We start with an 87-residue helical minibinder that rests three of its helices against a largely helical face of its target, an IDEAL domain-containing protein from Paenibacillus.

Target: MLINWCMNLKTGDLCKVISANNNKYNGEIAVFKDVEYYFQLPCYVFEHANSEKITVSSEDGFEVLPYKGSLLFLIDLALELKDEKWVEELVYQLNYESQL

Starting design: RSPERLVRRLAGMSGSEIANVIRDALRHGANEEHQEVIFRGVIESVRRLSRSELEEILASLRFYASRHPSESVRDAIAAVERELARQ

Co-folded model of the target and the binder:
């Protein structure tokens, strides 16, 4: 069930924002920071690459990105097709996303 | 022999792994040559995947196509839809 595996979040996980309280961030990538509780209701807190706080009130409002395995496949593909520019971009993204 | 290894590697992945590759390919700007390999792998995977895996992949393909429509993504969608209908 989607809700159950989303509850295994760890600080630092990369997520795609689907339906944030501020619609400006919908579609953006963010780093999960914490769960804050308001009257025993969870509010999921993320940080955007610009350091701004993103809050999401529903587990359906974000999607955890399994970035490492799929990026590694794309890097291997870029290497096989000798697209060195794309290799550099994907490696940068892999390293950048793991630091967020 | 160059891209065939990768087509086979993708075709052997779980439905969720394939769906994640599709989403990351869109997010990181896969070109036509990259897409050809990825969507061939998707097409080659369909006969071994379960209904739930195929439905997950179809959702990812439709998301991809909504942002970057192309013949190759439409062919992959058609292949998944044909297999879902067969099952």
């Amino acid at each position: 069930m989607l809700i159950n595996w989303c509850m295994n979040l760890k600080t630092g996980d990369l997520c795609k924002v689907i339906s944030a309280n501020n619609n400006k961030y919908n579609g953006e990538i963010a780093v999960f920071k914490d769960v804050e509780y308001y009257f025993q209701l969870p509010c999921y807190v993320f940080e955007h690459a610009n350091s701004e706080k993103i809050t999401v009130s529903s587990e359906d409002g974000f999607e955890v990105l399994p970035y490492k395995g799929s990026l590694l496949f794309l890097i291997d593909l870029a290497l096989e097709l000798k697209d060195e520019k794309w290799v550099e971009e994907l490696v940068y993204q892999l390293n950048y996303e793991s630091q967020l | 022999r160059s891209p065939e290894r990768l087509v086979r590697r993708l075709a052997g992945m779980s439905g969720s792994e394939i769906a994640n590759v599709i989403r990351d390919a869109l997010r990181h700007g896969a070109n036509e040559e990259h897409q050809e390999v990825i969507f061939r792998g998707v097409i080659e995977s369909v006969r071994r995947l379960s209904r739930s895996e195929l439905e997950e992949i179809l959702a990812s393909l439709r998301f991809y196509a909504s942002r970057h429509p192309s013949e190759s993504v439409r062919d992959a969608i058609a292949a998944v839809e044909r297999e879902l209908a067969r099952q």

Binder helix 1 gathers L6, R9 and L10 around target F73, while its R5 and R9 form salt bridges to an acidic patch, target D76 and E80. Helix 2 runs past target S70 toward W86, and helix 3 covers target L77 and L81.

Every structure here is predicted, and every effect on binding is computed from those models, not measured. Mutated positions always belong to the binder, and the residues they touch to the target.

## Positions 2 and 23

We first change S to K at position 2 and R to Y at position 23. S2 only grazes target E80, and R23 has no steady partner. Predicted binding is essentially unchanged, so the start remains our working design. Y23 reaches target L14 and Y67, to no evident benefit.

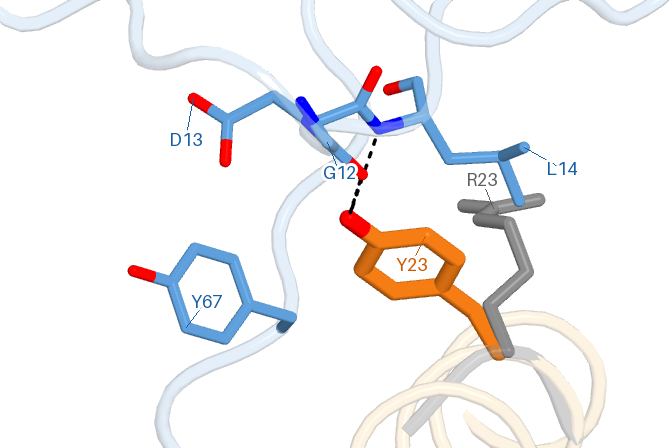
R to Y at position 23, old side chain gray and new orange, with target L14 and Y67 in blue. Each close-up shows one of several predicted models, with close polar atoms joined by dashes; the description keeps to bonds found in a majority of the models.

## Positions 1 and 21

Next come R to K at position 1, which brushes target E80, and V to K at position 21, which sits against S70 and F73. The variant ranks lower. It has no reliable pose, perhaps because lysine brings charge into a snug spot beside an aromatic ring.

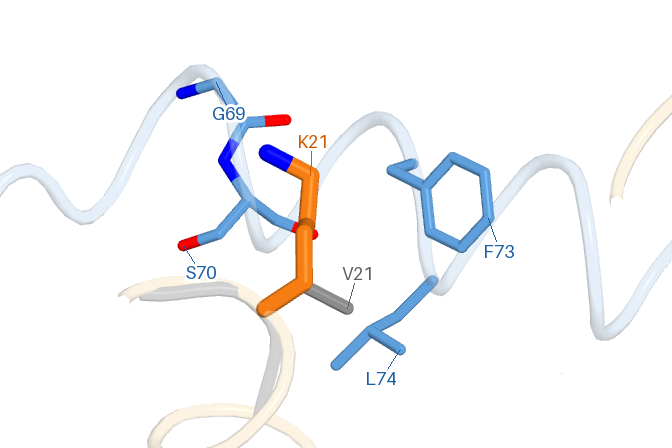
V to K at position 21, overlaid on the earlier pose near target S70 and F73.

## Positions 5 and 9

Now take R to T at position 5 and R to F at position 9. Both arginines pair with target D76; R5 also reaches E80, and R9 leans on F73. Computed binding goes down. The placement becomes uncertain, possibly from losing both positive charges at once.

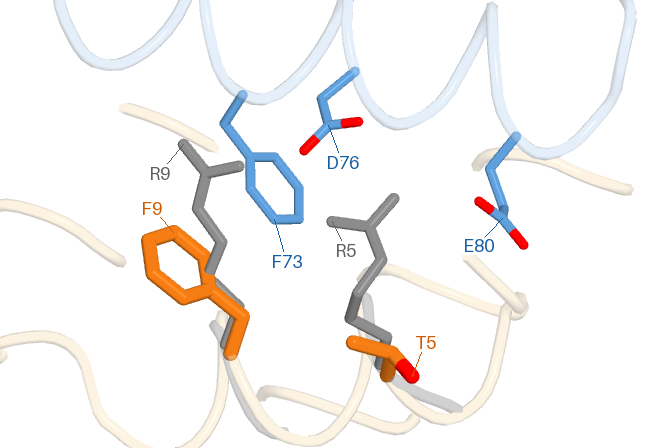
R to T at position 5 and R to F at position 9, overlaid near target F73, D76 and E80.

## Positions 13 and 34

We try M to L at position 13, beside target F73, and H to Q at position 34, which hydrogen-bonds to D83 and touches W86. The pair is predicted to be harmless, but is not kept. L13 lets go of F73, while Q34 preserves histidine's contacts and adds L77 and L81.

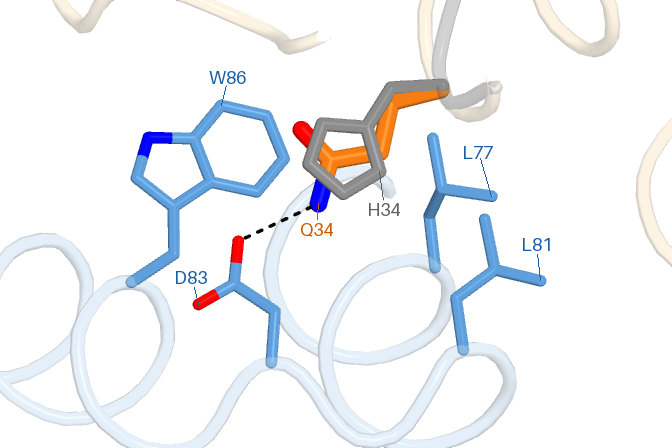
H to Q at position 34, among target L77, L81, D83 and W86.

## Positions 10 and 27

Here the mutations are L to K at position 10, which touches target F73, and R to Y at position 27, which pairs with E97. The modelled interaction gets weaker. No dependable pose emerges; charge beside F73, the missing salt bridge, or both could be responsible.

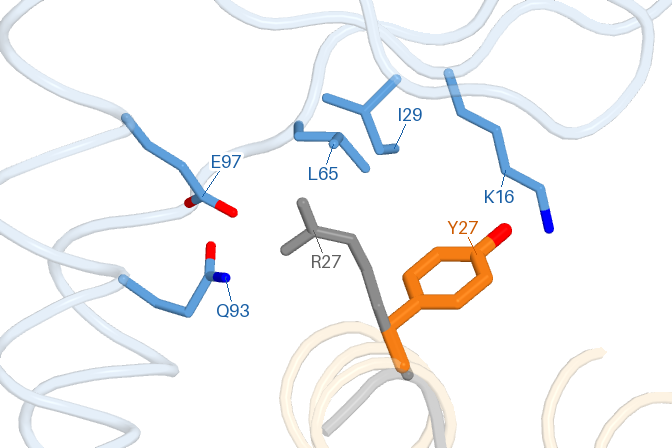
R to Y at position 27, overlaid near target Q93 and E97.

## Positions 10 and 28

Consider L to Y at position 10, against target F73, with H to Y at position 28. H28 touches L90 and Q93 and makes a backbone hydrogen bond with W86. The ranking hardly moves, and neither mutation stays. Y10 retains F73 and Y28 adds L71 and E97, but contacts lost by binder L6 and D24 may offset that.

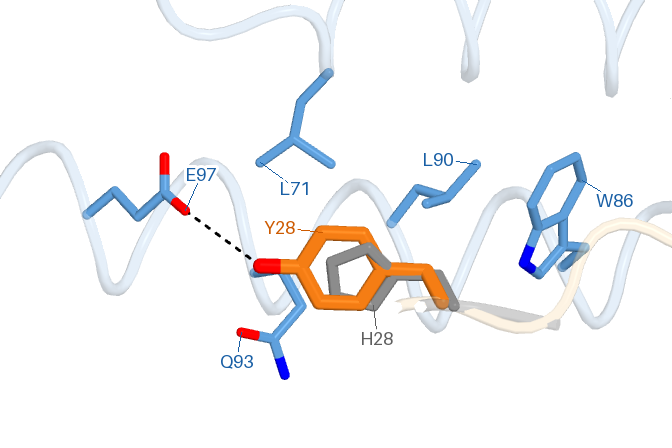
H to Y at position 28, with target L71, W86, L90 and E97.

## Positions 6 and 20

This variant has L to R at position 6 and N to Y at position 20. L6 nestles among target F73, D76, L77 and E80; N20 skims P66 and S70. Predicted binding is reduced. Without a trustworthy pose, we can only suspect disrupted nonpolar packing at 6 or crowding at 20.

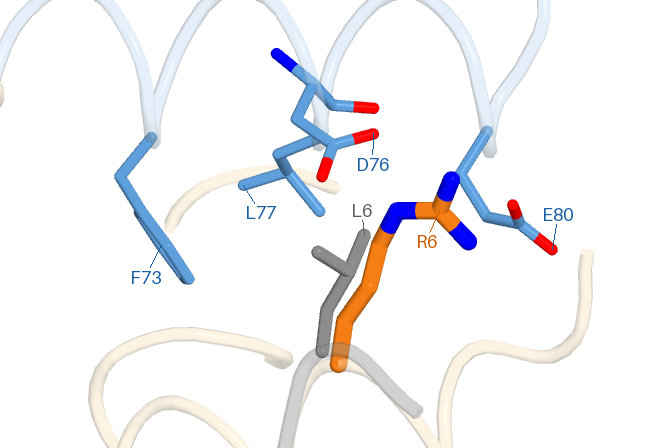
L to R at position 6, overlaid near target F73, D76, L77 and E80.

## Positions 28 and 63

Now we make H to F at position 28, beside target W86, L90 and Q93, and F to Y at position 63, which has no stable contact. Computed binding goes up, and this becomes the working design.

The binder shifts. F28 adds target P66 and L71, nonpolar neighbors that plausibly suit a phenyl ring, and Y63 meets M7 and N8. Binder N20 now bonds to target K10, and binder R23 to target D13. Neither mutation can take sole credit.

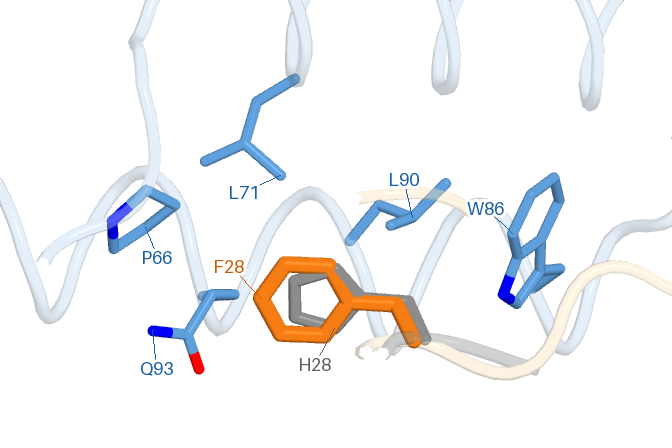
H to F at position 28, among target P66, L71, W86 and L90.

## Positions 23 and 30

We follow with R to T at position 23 and A to M at position 30. R23 engages target N8, D13 and Y67, and A30 lies against W86. The variant ranks far lower. Its pose is unresolved; threonine may be too short for arginine's partners, or methionine too bulky beside W86.

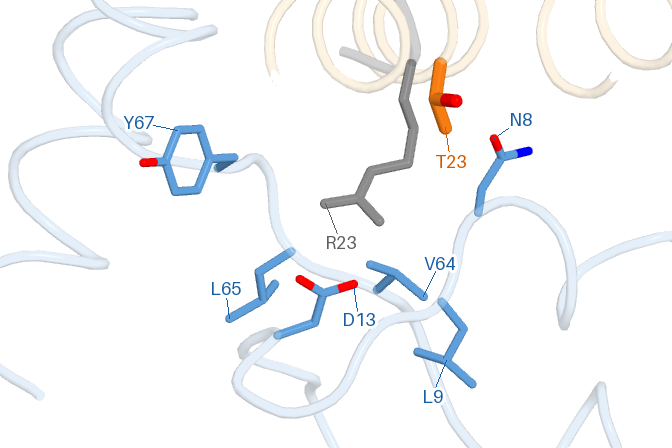
R to T at position 23, near target N8, D13 and Y67.

## Positions 24 and 63

Next are D to I at position 24 and Y to S at position 63. D24 hydrogen-bonds to target S70 and the Y67 backbone, while Y63 touches M7 and N8. The modelled interaction gets much weaker. The binder moves, S63 disengages, and I24 finds L71 and L74. Its side chain cannot hydrogen-bond, which likely contributes to the loss.

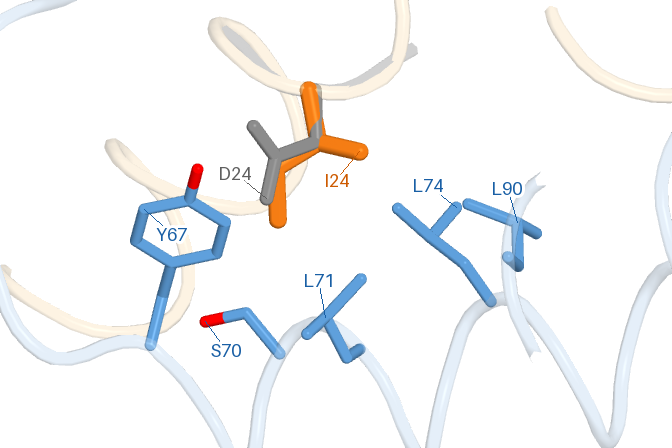
D to I at position 24, with target Y67, S70, L71 and L74.

## Positions 9 and 67

We reverse a charge with R to E at position 9, a partner of target F73 and D76, and add R to I at position 67, which has no steady contact. Predicted binding is about the same, and the working design stands. E9 faces a like charge in D76 but still rests on F73, suggesting this one salt bridge is dispensable.

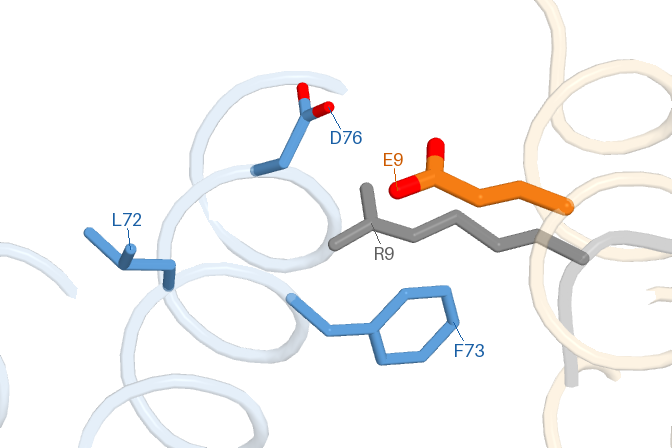
R to E at position 9, beside target F73 and D76.

## Positions 5 and 33

Take R to M at position 5, which bridges to target D76 and E80, and E to R at position 33, which touches L81. Computed binding holds level, so neither is adopted. R33 keeps L81, and M5 loses both salt bridges, apparently at little cost while binder R9 remains.

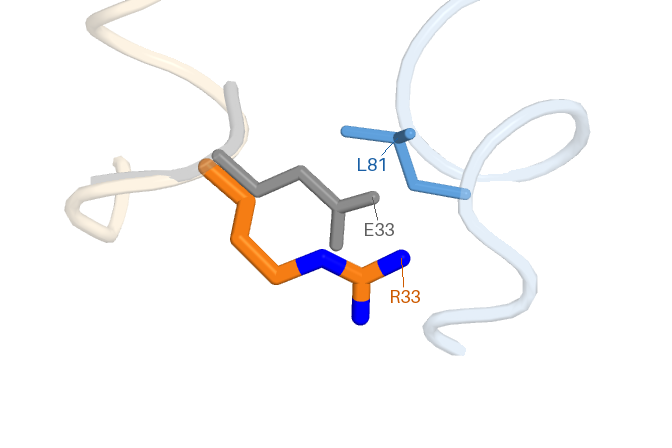
E to R at position 33, beside target L81.

## Positions 20 and 29

Here we have N to L at position 20 and G to A at position 29. N20 hydrogen-bonds to target K10 and touches Y67; G29 grazes W86. The pair is predicted to be harmful. L20 keeps Y67 but loses the hydrogen bond, and binder H34 loses its bond to D83. Either loss may matter.

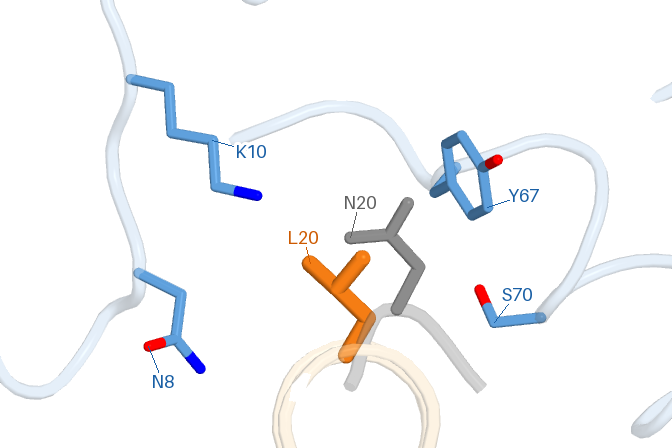
N to L at position 20, near target K10 and Y67.

## Positions 20 and 25

Another variant makes N to I at position 20, again by target K10 and Y67, and A to L at position 25, in slight contact with L74. Computed binding goes down sharply. The model finds no convincing placement. Losing the amide could hurt, as could forcing leucine into an alanine's space.

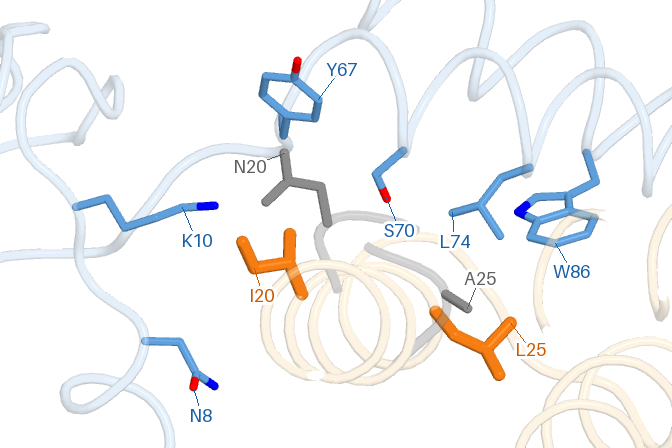
N to I at position 20 and A to L at position 25, near target K10, Y67 and L74.

## Positions 27 and 63

We now try R to K at position 27, which bonds to target E63 and the V64 backbone, and Y to T at position 63, against M7 and N8. Predicted binding is improved, and both mutations join the working design.

K27 preserves arginine's bonds, T63 settles against target W5 and C6, and binder F28 gains packing with W86. The smaller side chains may let the surfaces fit more closely, though we cannot separate their effects.

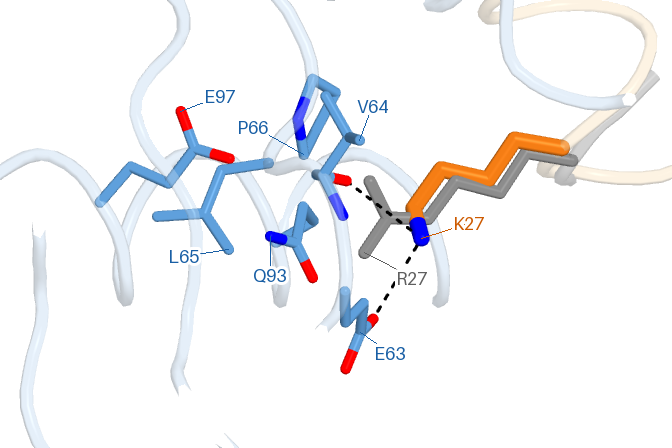
R to K at position 27, with target E63, V64 and P66.

## Positions 1 and 24

Consider R to E at position 1, which brushes target E80, and D to T at position 24, the partner of S70 and the Y67 backbone. Predicted binding is greatly reduced. E1 gains a backbone bond with E80, but T24, despite its hydroxyl, makes neither of aspartate's hydrogen bonds. As with isoleucine, touching L71 and L74 seems a poor substitute.

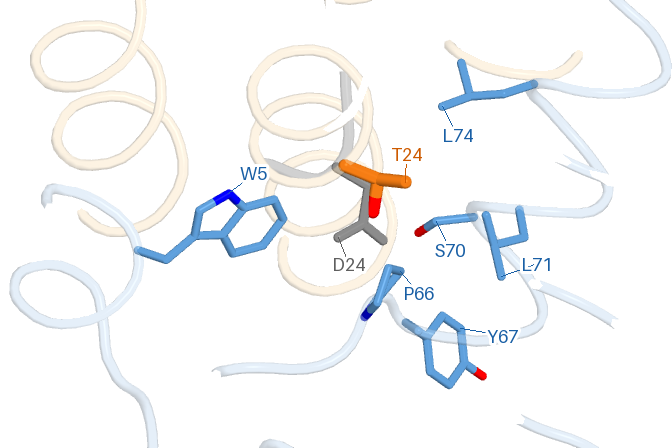
D to T at position 24, among target P66, Y67, S70 and L71.

## Positions 23 and 34

We combine R to K at position 23 with H to Q at position 34. R23 now engages target M7, D13 and Y67, and H34 contacts L77, L81, D83 and W86. The modelled interaction gets stronger, so both are carried forward.

K23 lies against target W5 and N8, and Q34 keeps the D83 hydrogen bond. With a salt bridge gone, the contacts do not readily explain the gain.

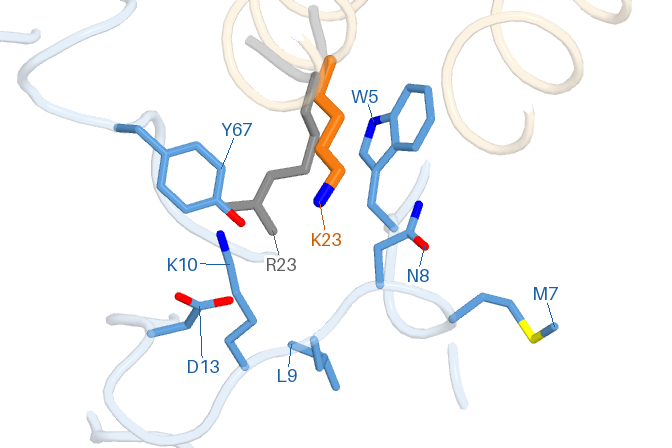
R to K at position 23, near target W5, N8, D13 and Y67.

## Positions 13 and 34 again

Next come M to Q at position 13, on target F73, and Q to E at position 34, bonded to D83. The variant ranks about the same and is set aside. Q13 leaves F73, and E34 puts a like charge near D83, perhaps offset by a new bond from binder N31 to that aspartate.

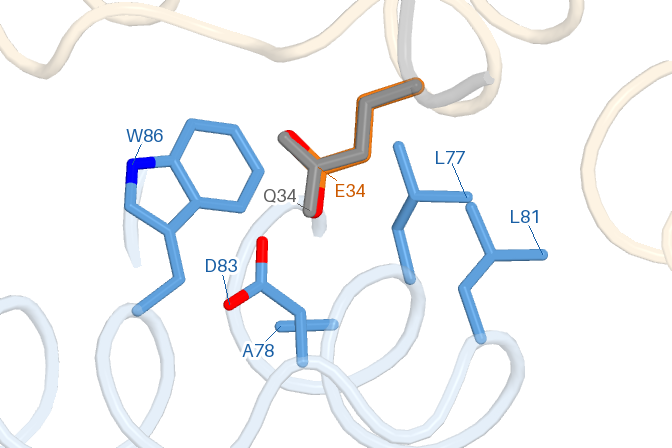
Q to E at position 34, with target L77, L81, D83 and W86.

## Positions 3 and 28

We make P to K at position 3, which skims target E80 and L81, and F to N at position 28, surrounded by P66, L71, W86, E89, L90 and Q93. Computed binding goes down. The pose shifts, K3 touches L81, and N28 retains only W86 and L90, probably being too small and polar for this pocket.

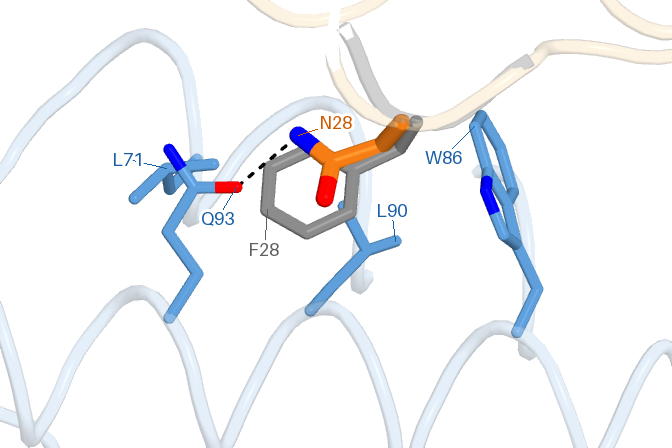
F to N at position 28, among target L71, W86, L90 and Q93.

## What the target wants

The best design overall ranks far higher than the start. It carries R to K at positions 23 and 27, H to F at position 28, H to Q at position 34, and F to T at position 63.

Final design: RSPERLVRRLAGMSGSEIANVIKDALKFGANEEQQEVIFRGVIESVRRLSRSELEEILASLRTYASRHPSESVRDAIAAVERELARQ

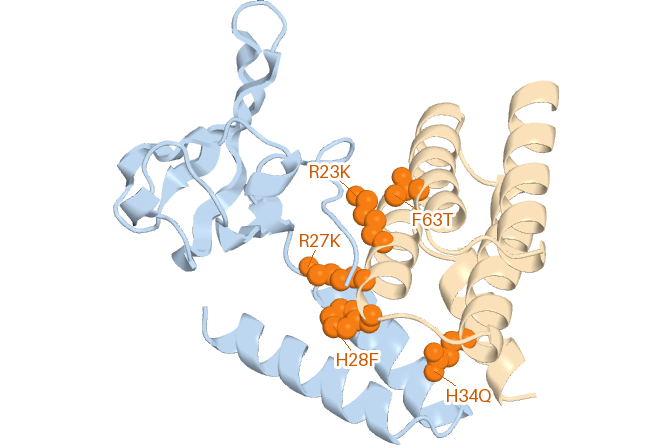
The final complex, target pale blue and binder pale orange, with side chains that differ from the start as orange spheres.

Because the mutations come in pairs, lessons about single positions are inferences. The predictions favor an interface centered on binder helix 2: aspartate at 24 to hydrogen-bond with target S70 and the Y67 backbone, phenylalanine at 28 for the pocket around L71 and L90, and a positive charge at 27 facing E63. They also favor asparagine at 20, and lysine at 23 and threonine at 63 against target W5.

Around that center, the favored designs keep binder L6, L10 and V21 nonpolar against target F73, with binder Q34, V37 and I38 covering target L77. Either arginine at 5 or 9 appears expendable, but perhaps not both. The models argue against positive charge at 6, 10 or 21, hydrophobic replacements at 20, extra bulk at 25 or 30, and especially trading the hydrogen bonds at 24 for more packing.